# Mutating an antibody Fv against a Streptomyces SH3 domain-containing protein

Target, an SH3 domain-containing protein from Streptomyces (possibly a single domain of it): MAVKYYPVAPGYRLNVRSGPSTQYPVVRVLSEGATVPVHCQKPGEWVTGPYGTTRIWDSIAPGQYVSDAYVRTGSDDYVAPRCA

Starting antibody Fv: VH: QVQLVESGGGVVRPGRSLRLSCAASGFTFSSYAMNWVRQAPGKGLEWVAYISYDGNVKYYRDSVKGRFTISRDDSKNTLYLQMNSLRTEDTAVYYCARGMLLLVGGQYGSRSMDVWGLGTTVTVSS VL: DIVMTQSPLSLSVTPGEPASISCRSSQSSGRKKPHRNLDWYLQKPGHSPQLLIYLVSNRFSGVPDRFSGSGSGTEYTLKISRVEAEDVGVYYCMQGSEPSATFGQGTKLEIK

Folding the sequences together gives this model.
Amino acid sequence: MAVKYYPVAPGYRLNVRSGPSTQYPVVRVLSEGATVPVHCQKPGEWVTGPYGTTRIWDSIAPGQYVSDAYVRTGSDDYVAPRCA
Amino acid sequence: QVQLVESGGGVVRPGRSLRLSCAASGFTFSSYAMNWVRQAPGKGLEWVAYISYDGNVKYYRDSVKGRFTISRDDSKNTLYLQMNSLRTEDTAVYYCARGMLLLVGGQYGSRSMDVWGLGTTVTVSS
Amino acid sequence: DIVMTQSPLSLSVTPGEPASISCRSSQSSGRKKPHRNLDWYLQKPGHSPQLLIYLVSNRFSGVPDRFSGSGSGTEYTLKISRVEAEDVGVYYCMQGSEPSATFGQGTKLEIK
């Protein structure tokens, strides 16, 4: 099953966290121009970024989450399945 | 004292080339994305090109794509714009502008431009 | 490309009175996610542009609190609560959410 990749907002480096909030540790940092696989999405901390204010977080790998406020999905809504 | 100083402007005929330079001082140049923005006489601002802090991402406005090349030399703290196949509509003051390094929601970046040079004038005429 | 349309293109304000400038973004076909990477810049006569507001509503360092930004969706506003003589110049909005950043056409503010 093919996972859709989405670009990170132009001009931004993006912290990848171990959970869906800024209280979880940063586990790696994506450089500018990165694209991410959005495997599933779940609600977490509200974040304001270049694409608005949202509580949606994107799982890009096991134990790796980014805020959807920085991911150019073209939608304010869920674009992938909810995480289990 | 953060400073950007452009140079390399001049008067040239259509079809010729120029290279603009922007000397940066007072900050860690290699940490910042950079931009070129131009302004034709009596007209508004027009964004031209962007280069990421590490030089790996470059964006261009459509009208200059294929003709202009943005580059950086971090060892010289210098931003460049190579302008080939110049046209009369490229006539403008060209500004060097530093990308703001913003930490919002734990993320570094932005497309906002917080430091601007004084500009260098390019005139393309026959 | 996203087109940024400013209104009005010119205004003349009595010192001490408020001013309001709007900026409307076009939407690309098939794109619904609003962008909030919206800046306001001022270019004073004879000077380089300077950043006033970033990310819709955040004042840049040193910008007086009489400047405020707001907006959502496709409509954004810069307000000056009490215009002063030093505020004259041309105001530009800019979107930076797309790879190709775009400025509005500018709004010239003059003192009456």

Binder residues are marked heavy or light, and numbering is sequential along each chain rather than by an antibody scheme. All structures and binding effects here are computed, not measured.

Heavy CDR-H3 runs along target G11 to N15, largely through backbone hydrogen bonds, and reaches target Y70. Heavy CDR-H2 surrounds target E32. Light CDR-L1 and CDR-L3 meet the target loops around P50, Y51 and R72 to S75. Each trial mutates the best design so far, called the incumbent, and is compared with it.

## Trial 1: heavy S110M

Heavy S110 forms a backbone hydrogen bond with target G11 and rests against target Y12. What does methionine do here?

Prediction: The mutation is deleterious. The complex cannot be modelled reliably, so no contacts explain why. The starting design remains the incumbent.

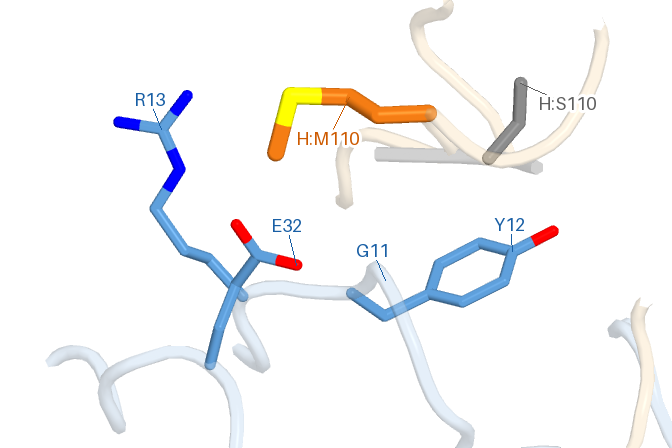
Heavy S110M near target G11, Y12, R13 and E32, with the old side chain gray, the new one orange and target residues blue. Throughout, dashed lines are the polar contacts of just the one model drawn; a bond that most other predictions lack is treated as absent in the text.

## Trial 2: heavy V57M

Heavy V57 lies against target E32. How does the longer, flexible methionine compare?

Prediction: The effect is neutral, and valine stays. Methionine touches target E32 and G33, while light K33 loses contact with target G74. The extra reach seems to bring no net gain.

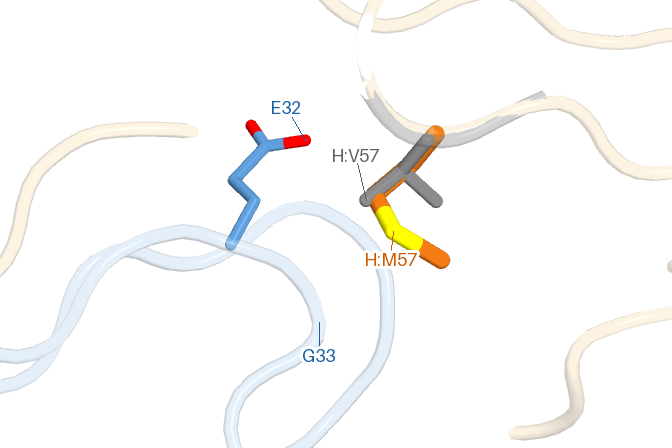
Heavy V57M beside target E32 and G33.

## Trial 3: heavy V57Y

What if heavy V57, still next to target E32, becomes tyrosine?

Prediction: Tyrosine is expected to be deleterious and is dropped. The binding geometry is too uncertain to interpret, though a rigid ring may fit less easily than valine or methionine.

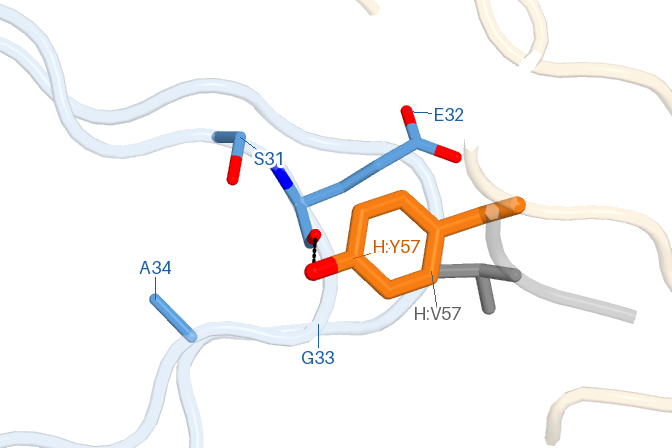
Heavy V57Y with target S31, E32, G33 and A34.

## Trial 4: light K32N

Light K32 bonds to target G74, backbone to backbone. What follows when uncharged asparagine replaces it?

Prediction: This change is neutral, so the incumbent stands. Asparagine only grazes target G74 and D76, suggesting that neither the lysine's charge nor that bond contributes much.

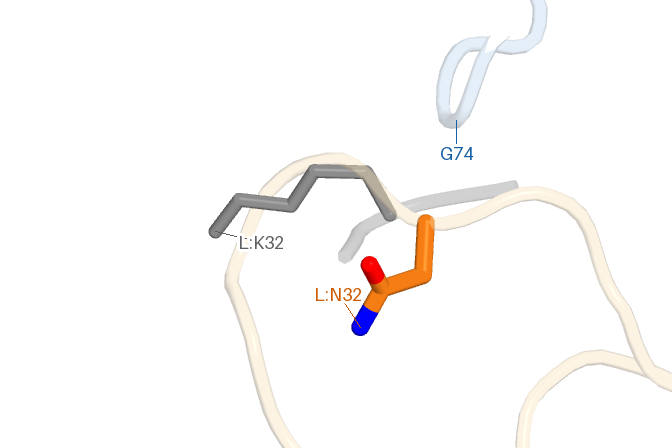
Light K32N next to target G74.

## Trial 5: heavy V57W

How does tryptophan fare in place of heavy V57, against target E32?

Prediction: It is deleterious, and valine is kept. No trustworthy arrangement of the complex emerges. With methionine tolerated and both aromatics disfavored, the position probably lacks room for broad rings.

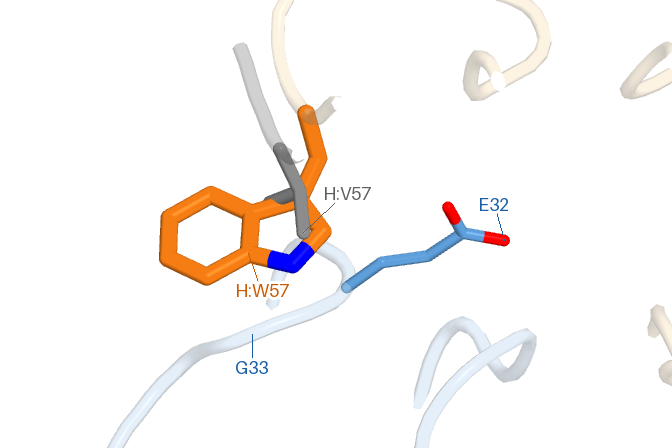
Heavy V57W alongside target E32 and G33.

## Trial 6: heavy Q107N

In CDR-H3, heavy Q107 contacts target L14 and Y70 and hydrogen-bonds to the backbone of target N15. Asparagine is one methylene shorter. What is its effect?

Prediction: The shortening is predicted to be beneficial, giving a new incumbent. Asparagine keeps the same partners, while heavy Y108 stops leaning on target R13. The contacts do not explain the gain; perhaps a shorter side chain gives up less freedom to make the same bond.

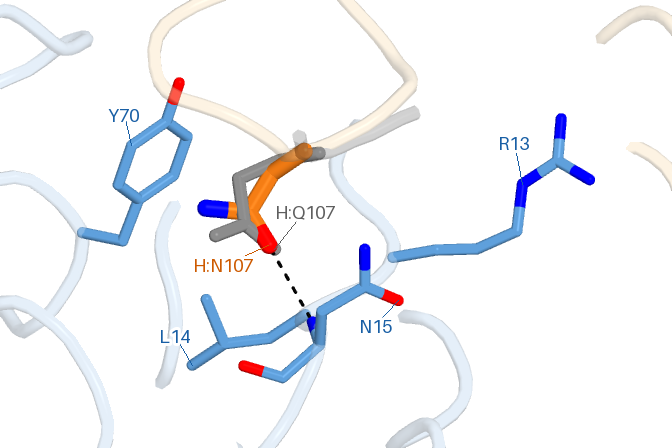
Heavy Q107N among target R13, L14, N15 and Y70.

## Trial 7: heavy Y108W

Heavy Y108 now holds target R13 only through a hydrogen bond between their backbones. What happens with tryptophan?

Prediction: The larger ring is beneficial and is carried forward. The backbone bond persists, and light R36 gains contact with target G49. Tryptophan itself adds no partner, so it may act indirectly, through the shape of the loop.

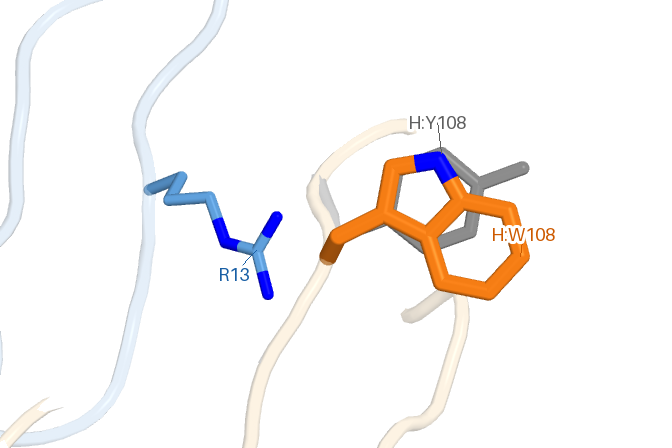
Heavy Y108W beside target R13.

## Trial 8: heavy G105Q

Heavy G105 only brushes target T22, V47, T48 and Y70. What comes of giving it a glutamine side chain?

Prediction: The mutation is strongly deleterious, and glycine stays. Glutamine meets target V47 and hydrogen-bonds to the backbone of target T48, but heavy V104 loses contact with target Y12. The loop probably needs glycine's small size or backbone freedom more than these added contacts.

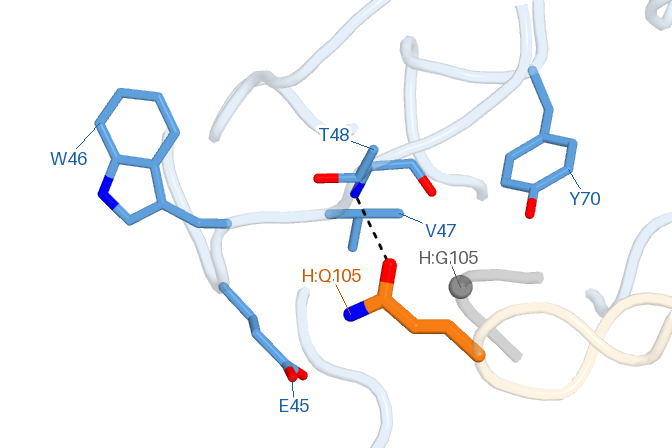
Heavy G105Q with target E45, W46, V47, T48 and Y70.

## Trial 9: light S97V

Light S97, in CDR-L3, hydrogen-bonds through its backbone to target Y51. How does valine compare?

Prediction: Valine is beneficial and joins the incumbent. Packing against target Y51 replaces the hydrogen bond, and a branched nonpolar group plausibly suits that aromatic ring better than a hydroxyl does.

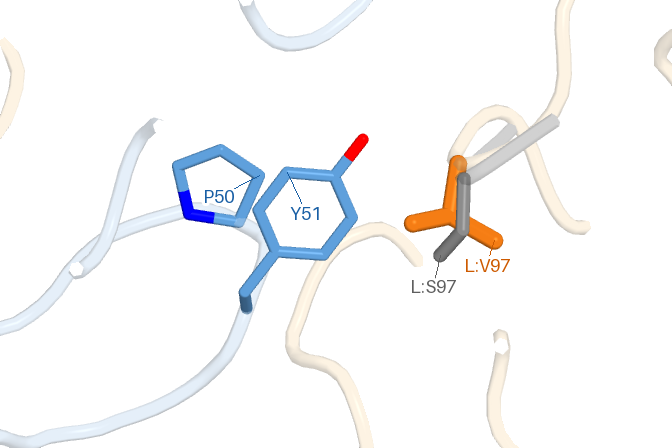
Light S97V near target P50 and Y51.

## Trial 10: heavy G106R

The backbone of heavy G106 bonds to target N15. What does arginine bring?

Prediction: The effect is deleterious, leaving the incumbent unchanged. Arginine retains the bond and reaches target T22, but it also sits close to target R17. Repulsion between the positive charges is the likely cost.

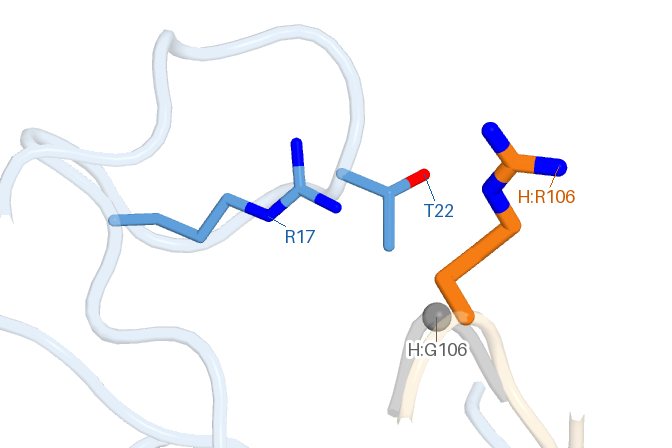
Heavy G106R with target R17 and T22.

## Trial 11: heavy L103Y

Heavy L103, in CDR-H3, has no consistent partner on the target. What if it becomes tyrosine?

Prediction: This mutation is expected to be beneficial and is adopted. Tyrosine hydrogen-bonds to target R17, which a leucine side chain cannot do. That apparently outweighs losing the contact of light S29 with target Y51 and the bond from light R31 to the backbone of target D68.

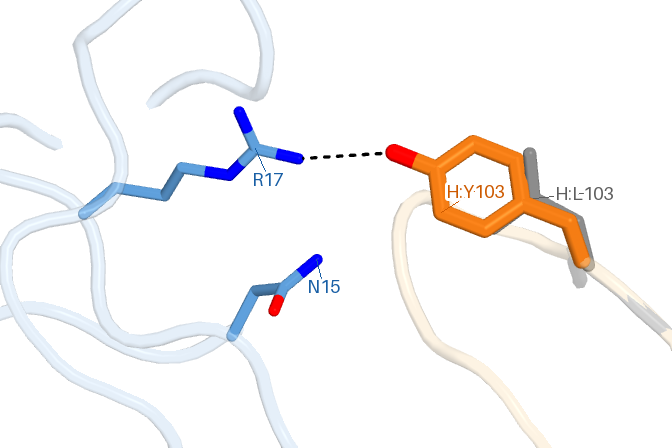
Heavy L103Y near target N15 and R17.

## Trial 12: heavy S110M

In the current incumbent, heavy S110 makes just its backbone bond with target G11. How does methionine fare in this setting?

Prediction: It is again deleterious, so serine remains. The backbone bond survives, methionine touches target Y12, and light N37 gains a hydrogen bond to that same tyrosine. These contacts do not account for the loss, although the loop may prefer a small polar residue here.

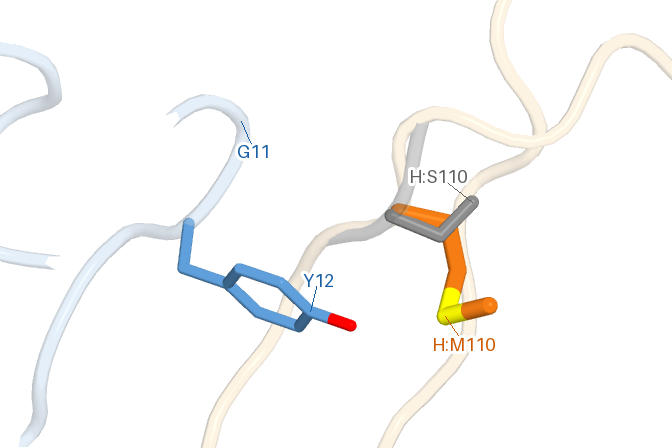
Heavy S110M beside target G11 and Y12.

## Trial 13: heavy S52K

Heavy S52 sits against the acidic target E32. What does a positively charged lysine do there?

Prediction: Lysine is deleterious and is not kept. It hydrogen-bonds to target S31 and touches target E32 without forming a salt bridge, while heavy Y50 adds packing against that glutamate. An unpaired charge in close quarters may be the penalty.

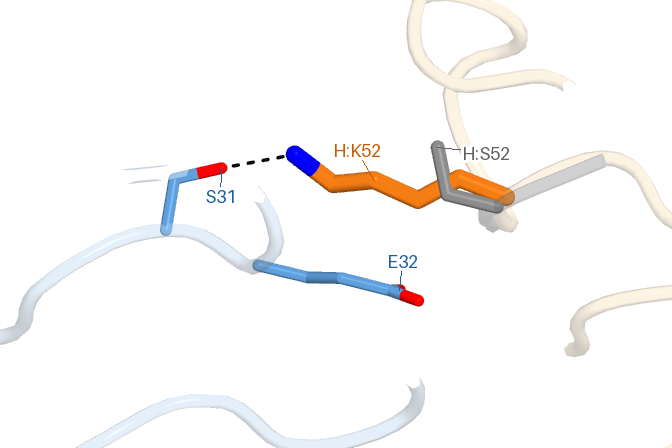
Heavy S52K with target S31 and E32.

## Trial 14: heavy Y50K

Heavy Y50 hydrogen-bonds to target E32. How does lysine perform from this position?

Prediction: The swap is deleterious, and tyrosine stays. Lysine does form a salt bridge with target E32, but heavy V57 loses touch with that residue. Light-chain contacts also shift around target Y12 and P50, and light K33 loses its bond to the backbone of target T53. The aromatic ring may support the interface in a way the charge pair cannot replace.

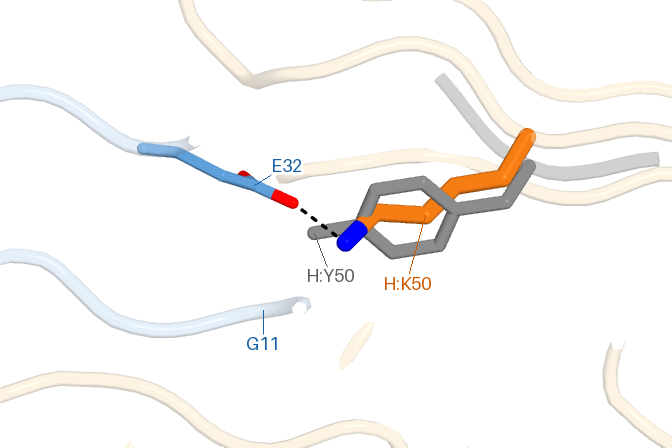
Heavy Y50K near target G11 and E32.

## Trial 15: heavy S52R

What results when heavy S52, in contact with target E32, becomes arginine?

Prediction: Arginine is predicted to be strongly deleterious, so the incumbent holds. Like lysine, it lies against target E32 without a salt bridge. Both results suggest a space suited to a small residue, with the bulkier charged group costing more.

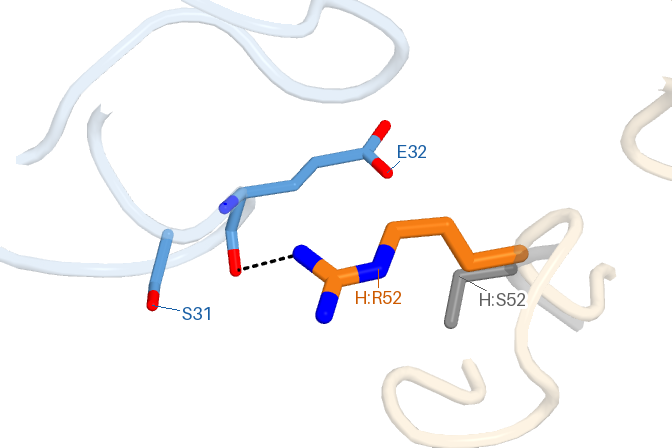
Heavy S52R beside target S31 and E32.

## Heavy L103Y/Q107N/Y108W with light S97V

The best design overall carries these four mutations. Its predicted binding is far better than that of the starting design, and its interface is modelled with confidence.

Final sequence: VH: QVQLVESGGGVVRPGRSLRLSCAASGFTFSSYAMNWVRQAPGKGLEWVAYISYDGNVKYYRDSVKGRFTISRDDSKNTLYLQMNSLRTEDTAVYYCARGMLLYVGGNWGSRSMDVWGLGTTVTVSS VL: DIVMTQSPLSLSVTPGEPASISCRSSQSSGRKKPHRNLDWYLQKPGHSPQLLIYLVSNRFSGVPDRFSGSGSGTEYTLKISRVEAEDVGVYYCMQGVEPSATFGQGTKLEIK

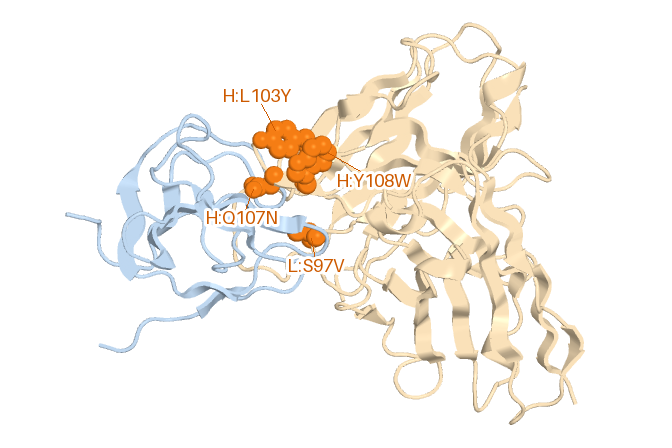
The whole final complex, with the target pale blue, the binder pale orange and the side chains that differ from the start as orange spheres.

## What this target wants from a binder

The predictions favor a CDR-H3 that follows the target's backbone, with heavy S110, W108 and N107 bonding to target G11, R13 and N15, respectively. Among the residues compared, these positions prefer a small polar side chain, a large aromatic and a short amide. Target R17 is suited by a hydrogen-bond partner such as heavy Y103, while heavy G105 and G106 do better as glycines.

Around target E32, the favored arrangement is tyrosine at heavy 50, serine at heavy 52, and valine or methionine at heavy 57. Target Y51 prefers nonpolar valine at light 97. The modelled interface also includes the salt bridge from light E98 to target R72, the backbone bond from light R36 to target P50, and heavy Y59, heavy R111 and light P99 around target P10, though no trial tests these.

The predictions argue against aromatics at heavy 57, methionine at heavy 110, long side chains at heavy 105 or 106, and positive charge beside target R17. They also disfavor long basic residues at heavy 50 or 52, despite the nearby target E32: fit appears to matter more there than opposite charge.